Nanobody substitutions against a Bacillaceae amidase

The target was an N-acetylmuramoyl-L-alanine amidase from Bacillaceae, a type of enzyme that cleaves bacterial cell wall peptidoglycan.

Target sequence, possibly a single domain: MIPDAQASKVTYGKANTRKFIVVHETDNTRSGADADAHARLQYNGNSRSASWHYTVDDKEAVQSFKHAWRCWAAGNNTGNNEGIQIEVCFNSDGNYQKAMQNAAELVAKIMKDENIPIQNVVQHNHFSGKNCPRNMREGKISWSKFITMVKNASGNAQQQK

Starting nanobody, 123 residues: QVQLQESGGGLVQPGGSLRLSCAASGDFYKVDIVGWYRQAPGHQRELVAVKDSGGGAGYTESVKGRFTISRDNARKMVYLQMNSLKPEDTAVYYCNALIYGEGGSPFSGPVYWGQGTQVTVSS

The site consisted mainly of loops, including target residues 26–28, 47–52, 72–76 and 130–132, with contributions from helices and strands. Numbering is sequential along each chain and follows no antibody scheme. All structures and binding effects described here were predicted, not measured. Each step modified the baseline, the best design up to that point.

1. F107L replaced a CDR3 phenylalanine that rested against target T26, H38, L41 and W52. Predicted affinity rose, and the variant became the baseline. Leucine kept T26 and W52 and reached E87, while the binder's framework gained contacts with target S8 and V10. A smaller hydrophobic side chain may have let the nanobody settle more comfortably.

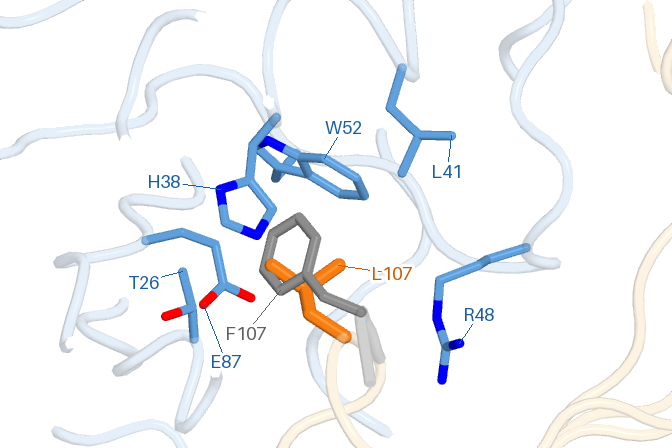
F107L among target T26, H38, L41, W52 and E87, with the old side chain gray, the new one orange and target residues blue. In every panel, a dashed line is a polar contact in that particular model; the text goes by what most predictions agree on, which may be fewer bonds.

2. D32W replaced the CDR1 aspartate that formed a salt bridge with target K130. Computed binding went down, so aspartate stayed. Tryptophan lay against the lysine but could not complement its charge, which probably explained the loss.

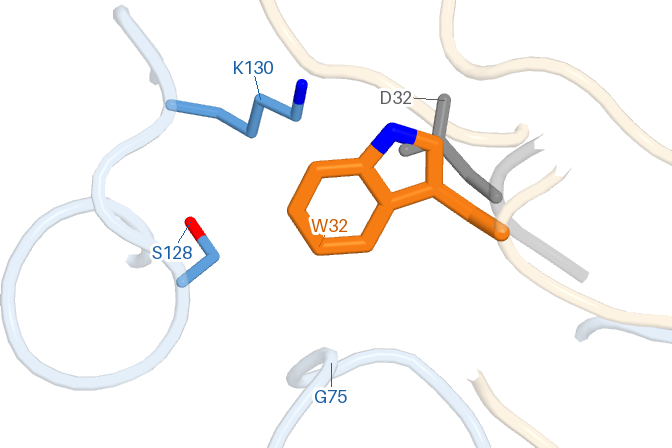
D32W with target G75, S128 and K130.

3. G54Q added a side chain in CDR2, where glycine had only grazed target G75. Predicted affinity was essentially unchanged, and the substitution was not kept. Glutamine formed a hydrogen bond to the backbone of target S128, perhaps gaining little over the bonds both groups could make with water.

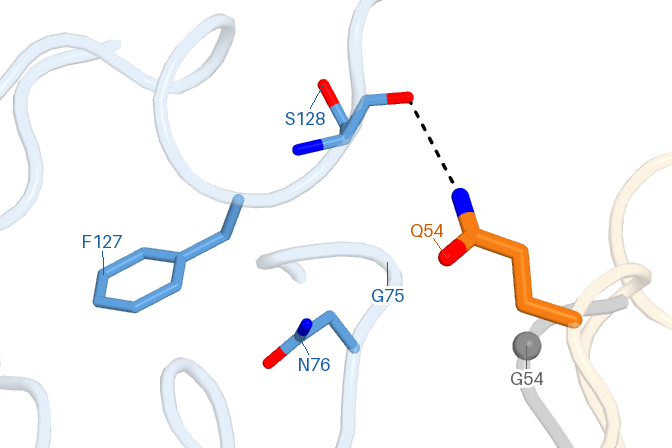
G54Q with target G75, N76, F127 and S128.

4. Y59I exchanged a CDR2 tyrosine at the fringe of target Y12 and G13. The variant scored level with the baseline and was set aside. Isoleucine still brushed Y12, suggesting that the ring had contributed little. Elsewhere, binder D52 gained a hydrogen bond to target W72, while binder T60 lost its bond to the target S8 backbone.

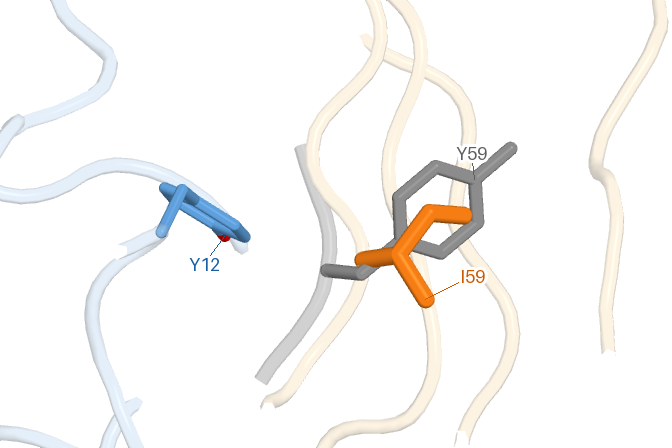
Y59I beside target Y12.

5. A57L, Y59H and G103R came together. In CDR2, A57 had lightly touched target W72 and N77, and Y59 target Y12 and G13; in CDR3, the G103 backbone had hydrogen-bonded to target D27. Computed binding held steady, as did the baseline. The L57 backbone bonded to target N77, and H59 remained peripheral. R103 lay against target D27 and R134, where repulsion between the arginines may have offset any gain.

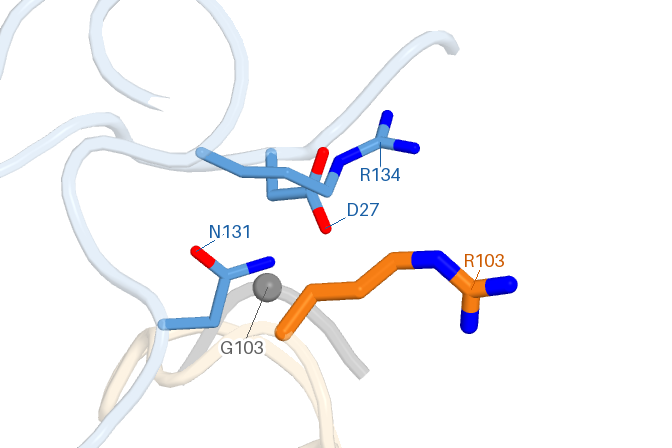
G103R with target D27, N131 and R134.

6. P106I replaced a CDR3 proline that contacted target A50 and bonded through its backbone to R48. The substitution was predicted to boost binding and was carried forward. Isoleucine preserved these interactions and extended to target A73, although binder G103 lost its bond to target D27. The branched side chain probably filled the space between the alanines better.

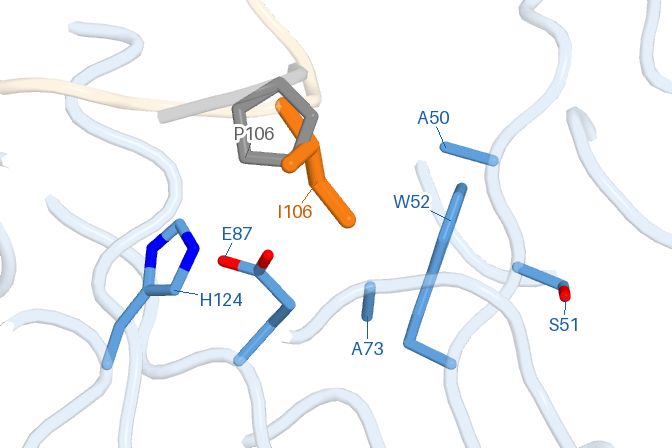
P106I with target A50, W52, A73, E87 and H124.

7. G103H and I106F enlarged two CDR3 residues. Glycine had skimmed target D27, N131, C132 and R134, while isoleucine had sat against A50 and A73. The pair scored below the baseline and was dropped. H103 met target D27 and R134, and F106 added W52 and E87, but binder E102 lost its salt bridge to target R134. That loss or crowding around the phenylalanine could have been responsible.

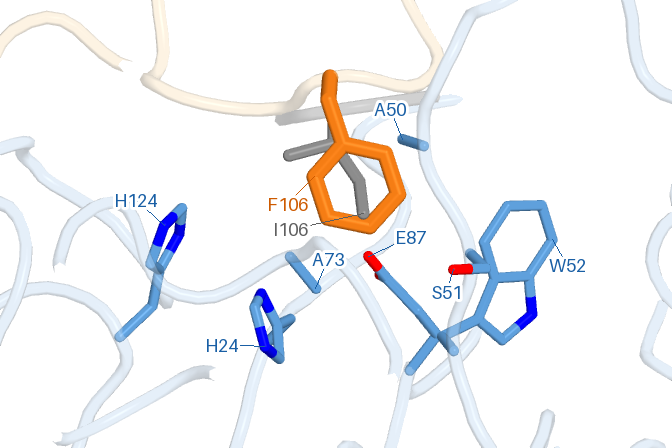
I106F with target H24, A50, W52, A73, E87 and H124.

8. Y100V, G103E and G104N altered CDR3 together. Y100 had leaned on target K130, G103 had been close to target D27 and R134, and G104 had skimmed target H124 and residues 130–132. Predicted affinity fell sharply, and the baseline stood. The model could not place this variant reliably, so its contacts offered no explanation. Removing both glycines may have disfavored the loop's bound shape.

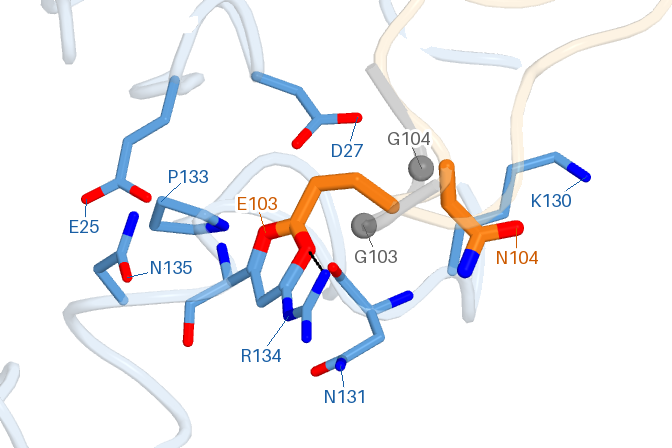
G103E and G104N with target D27, K130, N131 and R134.

9. L107F restored the original ring where leucine now touched target T26, H38, W52 and E87. Computed binding went down, and leucine was retained. Phenylalanine added target L41, but binder I106 shifted from target A73 to W52, and binder L47 lost target V10. The ring seemed to gain its contact at a cost to packing elsewhere.

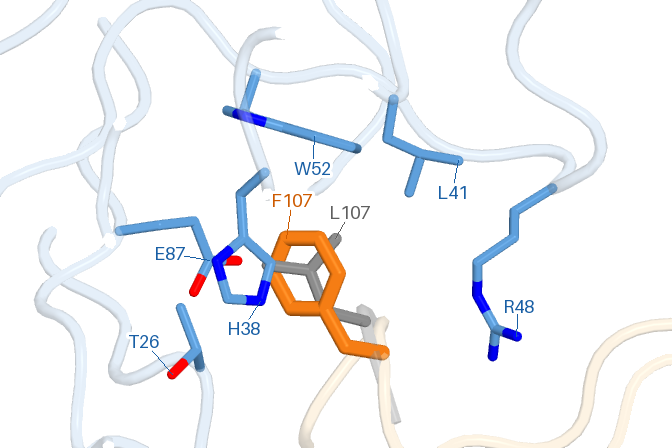
L107F with target T26, H38, L41, W52 and E87.

10. Y100F and G103K changed the tyrosine lying on target K130 and the glycine near target D27 and R134. Together they were predicted to diminish binding, so neither was kept. F100 contacted target H124 and K130, while K103 met D27 and brought positive charge close to R134. Binder E102 again lost its salt bridge, a plausible cause, although the missing tyrosine hydroxyl could also have mattered.

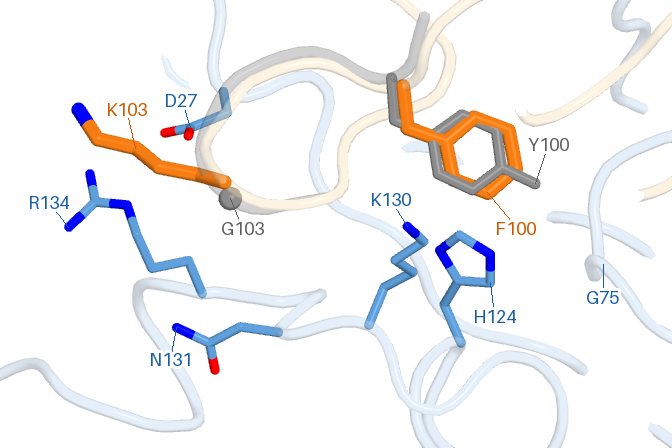
Y100F and G103K with target D27, H124, K130 and R134.

11. G104M replaced the glycine that skimmed target H124, K130, N131 and C132. The variant scored far below the baseline and was discarded. Methionine lay against target K130 and N131, and binder D52 lost its packing on target W72. The size of the fall from a single substitution suggested that this position needed glycine's small size or backbone freedom.

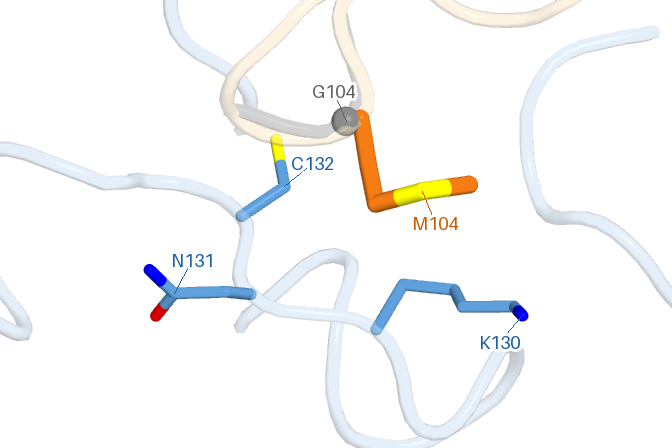
G104M with target K130, N131 and C132.

12. I33F, A57V and S108T spanned all three CDRs. I33 had rested on target W72, A57 had grazed W72 and N77, and S108 had grazed T26, D27 and R48. Predicted affinity rose substantially, and all three entered the baseline. F33 spread across target W72, A73 and G75, the V57 backbone bonded to N77, and T108 packed against N28. Better surface coverage probably outweighed contacts lost with target Y12, G13 and R48, but no substitution could be credited individually.

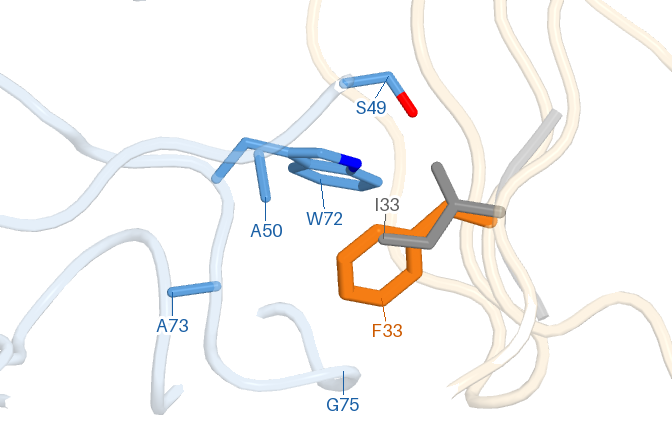
I33F with target S49, A50, W72, A73 and G75.

13. L107F was tried on this new baseline, where leucine still touched target T26, H38, W52 and E87. Computed binding hardly moved, and leucine stayed. The ring again reached target L41, and binder I106 again lost target A73. This time, binder Y100 gained hydrogen bonds to target H124 and the A73 backbone, which may have compensated.

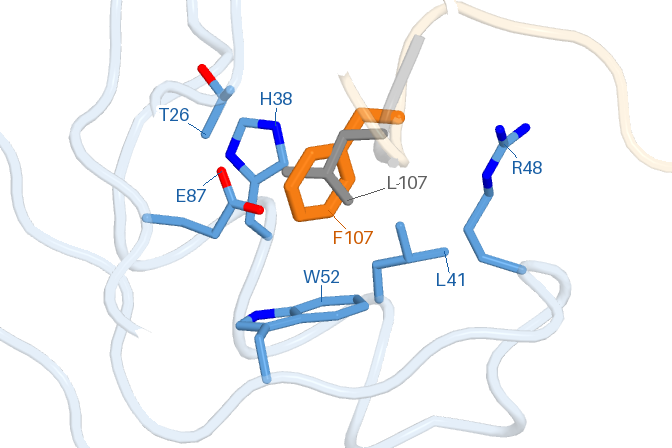
L107F amid target T26, H38, L41, R48, W52 and E87.

14. Y100N and G104Q replaced the tyrosine packed against target H124 and K130 and the glycine whose backbone now bonded to H124. Computed binding went down steeply, and both were rejected. Each new side chain contacted target K130, but the interactions with H124 disappeared. The result fitted a need for glycine at 104, though losing the aromatic ring may have contributed.

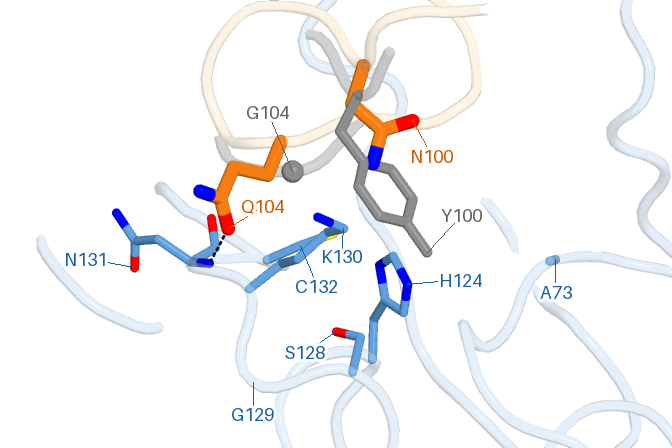
G104Q and Y100N with target A73, H124, K130 and N131.

15. D32G, G103H and G104S changed the salt-bridge partner of target K130, the glycine near target D27 and the glycine bonded to target H124. Predicted affinity fell markedly, leaving the baseline in place. G32 made no stable contact, H103 only grazed target D27, and the S104 backbone bonded to K130 instead of H124. Both the missing charge and a rearranged CDR3 were plausible causes.

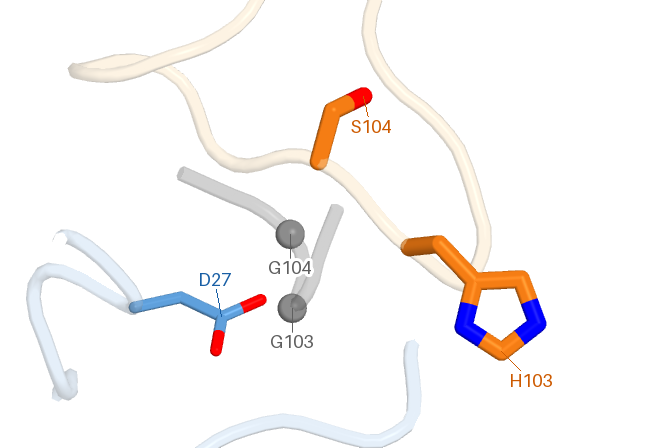
G104S and G103H near target D27, with the old binder superimposed on the new pose.

16. G54Q and Y59I were combined, at CDR2 positions that lightly touched target G75 and Y12, respectively. The pair scored above the baseline and was adopted. Q54 now bonded to the backbones of target G75 and F127, while I59 stayed peripheral. Binder E61 gained a salt bridge to target R70, and binder D52 lost its bond to target N80. Each substitution had been neutral alone on an earlier baseline, so the gain could have reflected their pairing or the intervening changes.

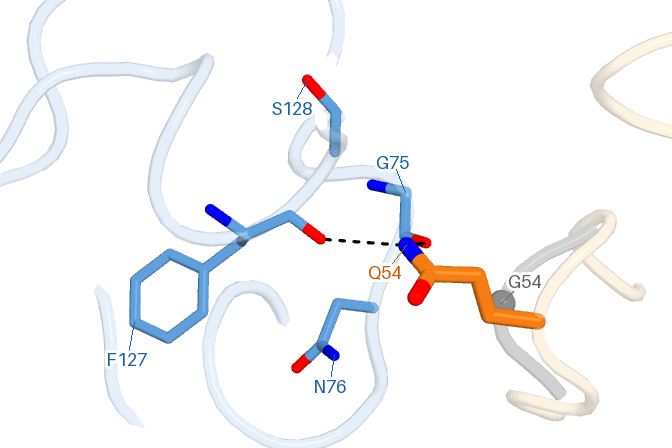
G54Q with target G75, N76, F127 and S128.

The design from step 16 was the best overall, carrying I33F, G54Q, A57V, Y59I, P106I, F107L and S108T. Its predicted affinity was far above the starting nanobody's, and its interface was modelled with confidence.

Final sequence: QVQLQESGGGLVQPGGSLRLSCAASGDFYKVDFVGWYRQAPGHQRELVAVKDSQGGVGITESVKGRFTISRDNARKMVYLQMNSLKPEDTAVYYCNALIYGEGGSILTGPVYWGQGTQVTVSS

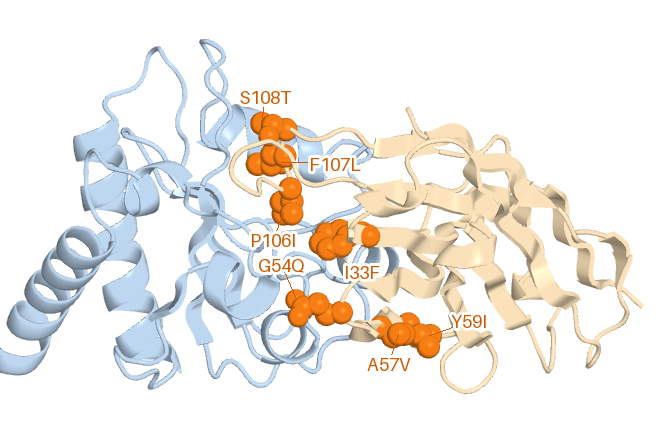
The final complex, with the target pale blue, the binder pale orange and side chains differing from the start shown as orange spheres.

For this target, the predictions favored a closely fitted CDR3 with aliphatic side chains: isoleucine at 106 against target A50, W52 and A73, and leucine at 107 against target T26, H38, W52 and E87. Phenylalanine at 107 was at best neutral. They also favored glycine at 104 beside target H124, and acidic D32 and E102 opposite target K130 and R134. Binder Y100 and G103 were best left alone, although they were only changed in combinations.

Further support came from F33 over target W72, A73 and G75, favored as a group with V57 and T108, and from polar Q54 facing target backbone, favored together with I59. The changes to avoid, on these predictions, were any side chain at 104, loss of the negative charge at 32, and bulky or positive residues at 103 that risked disturbing the salt bridge to target R134.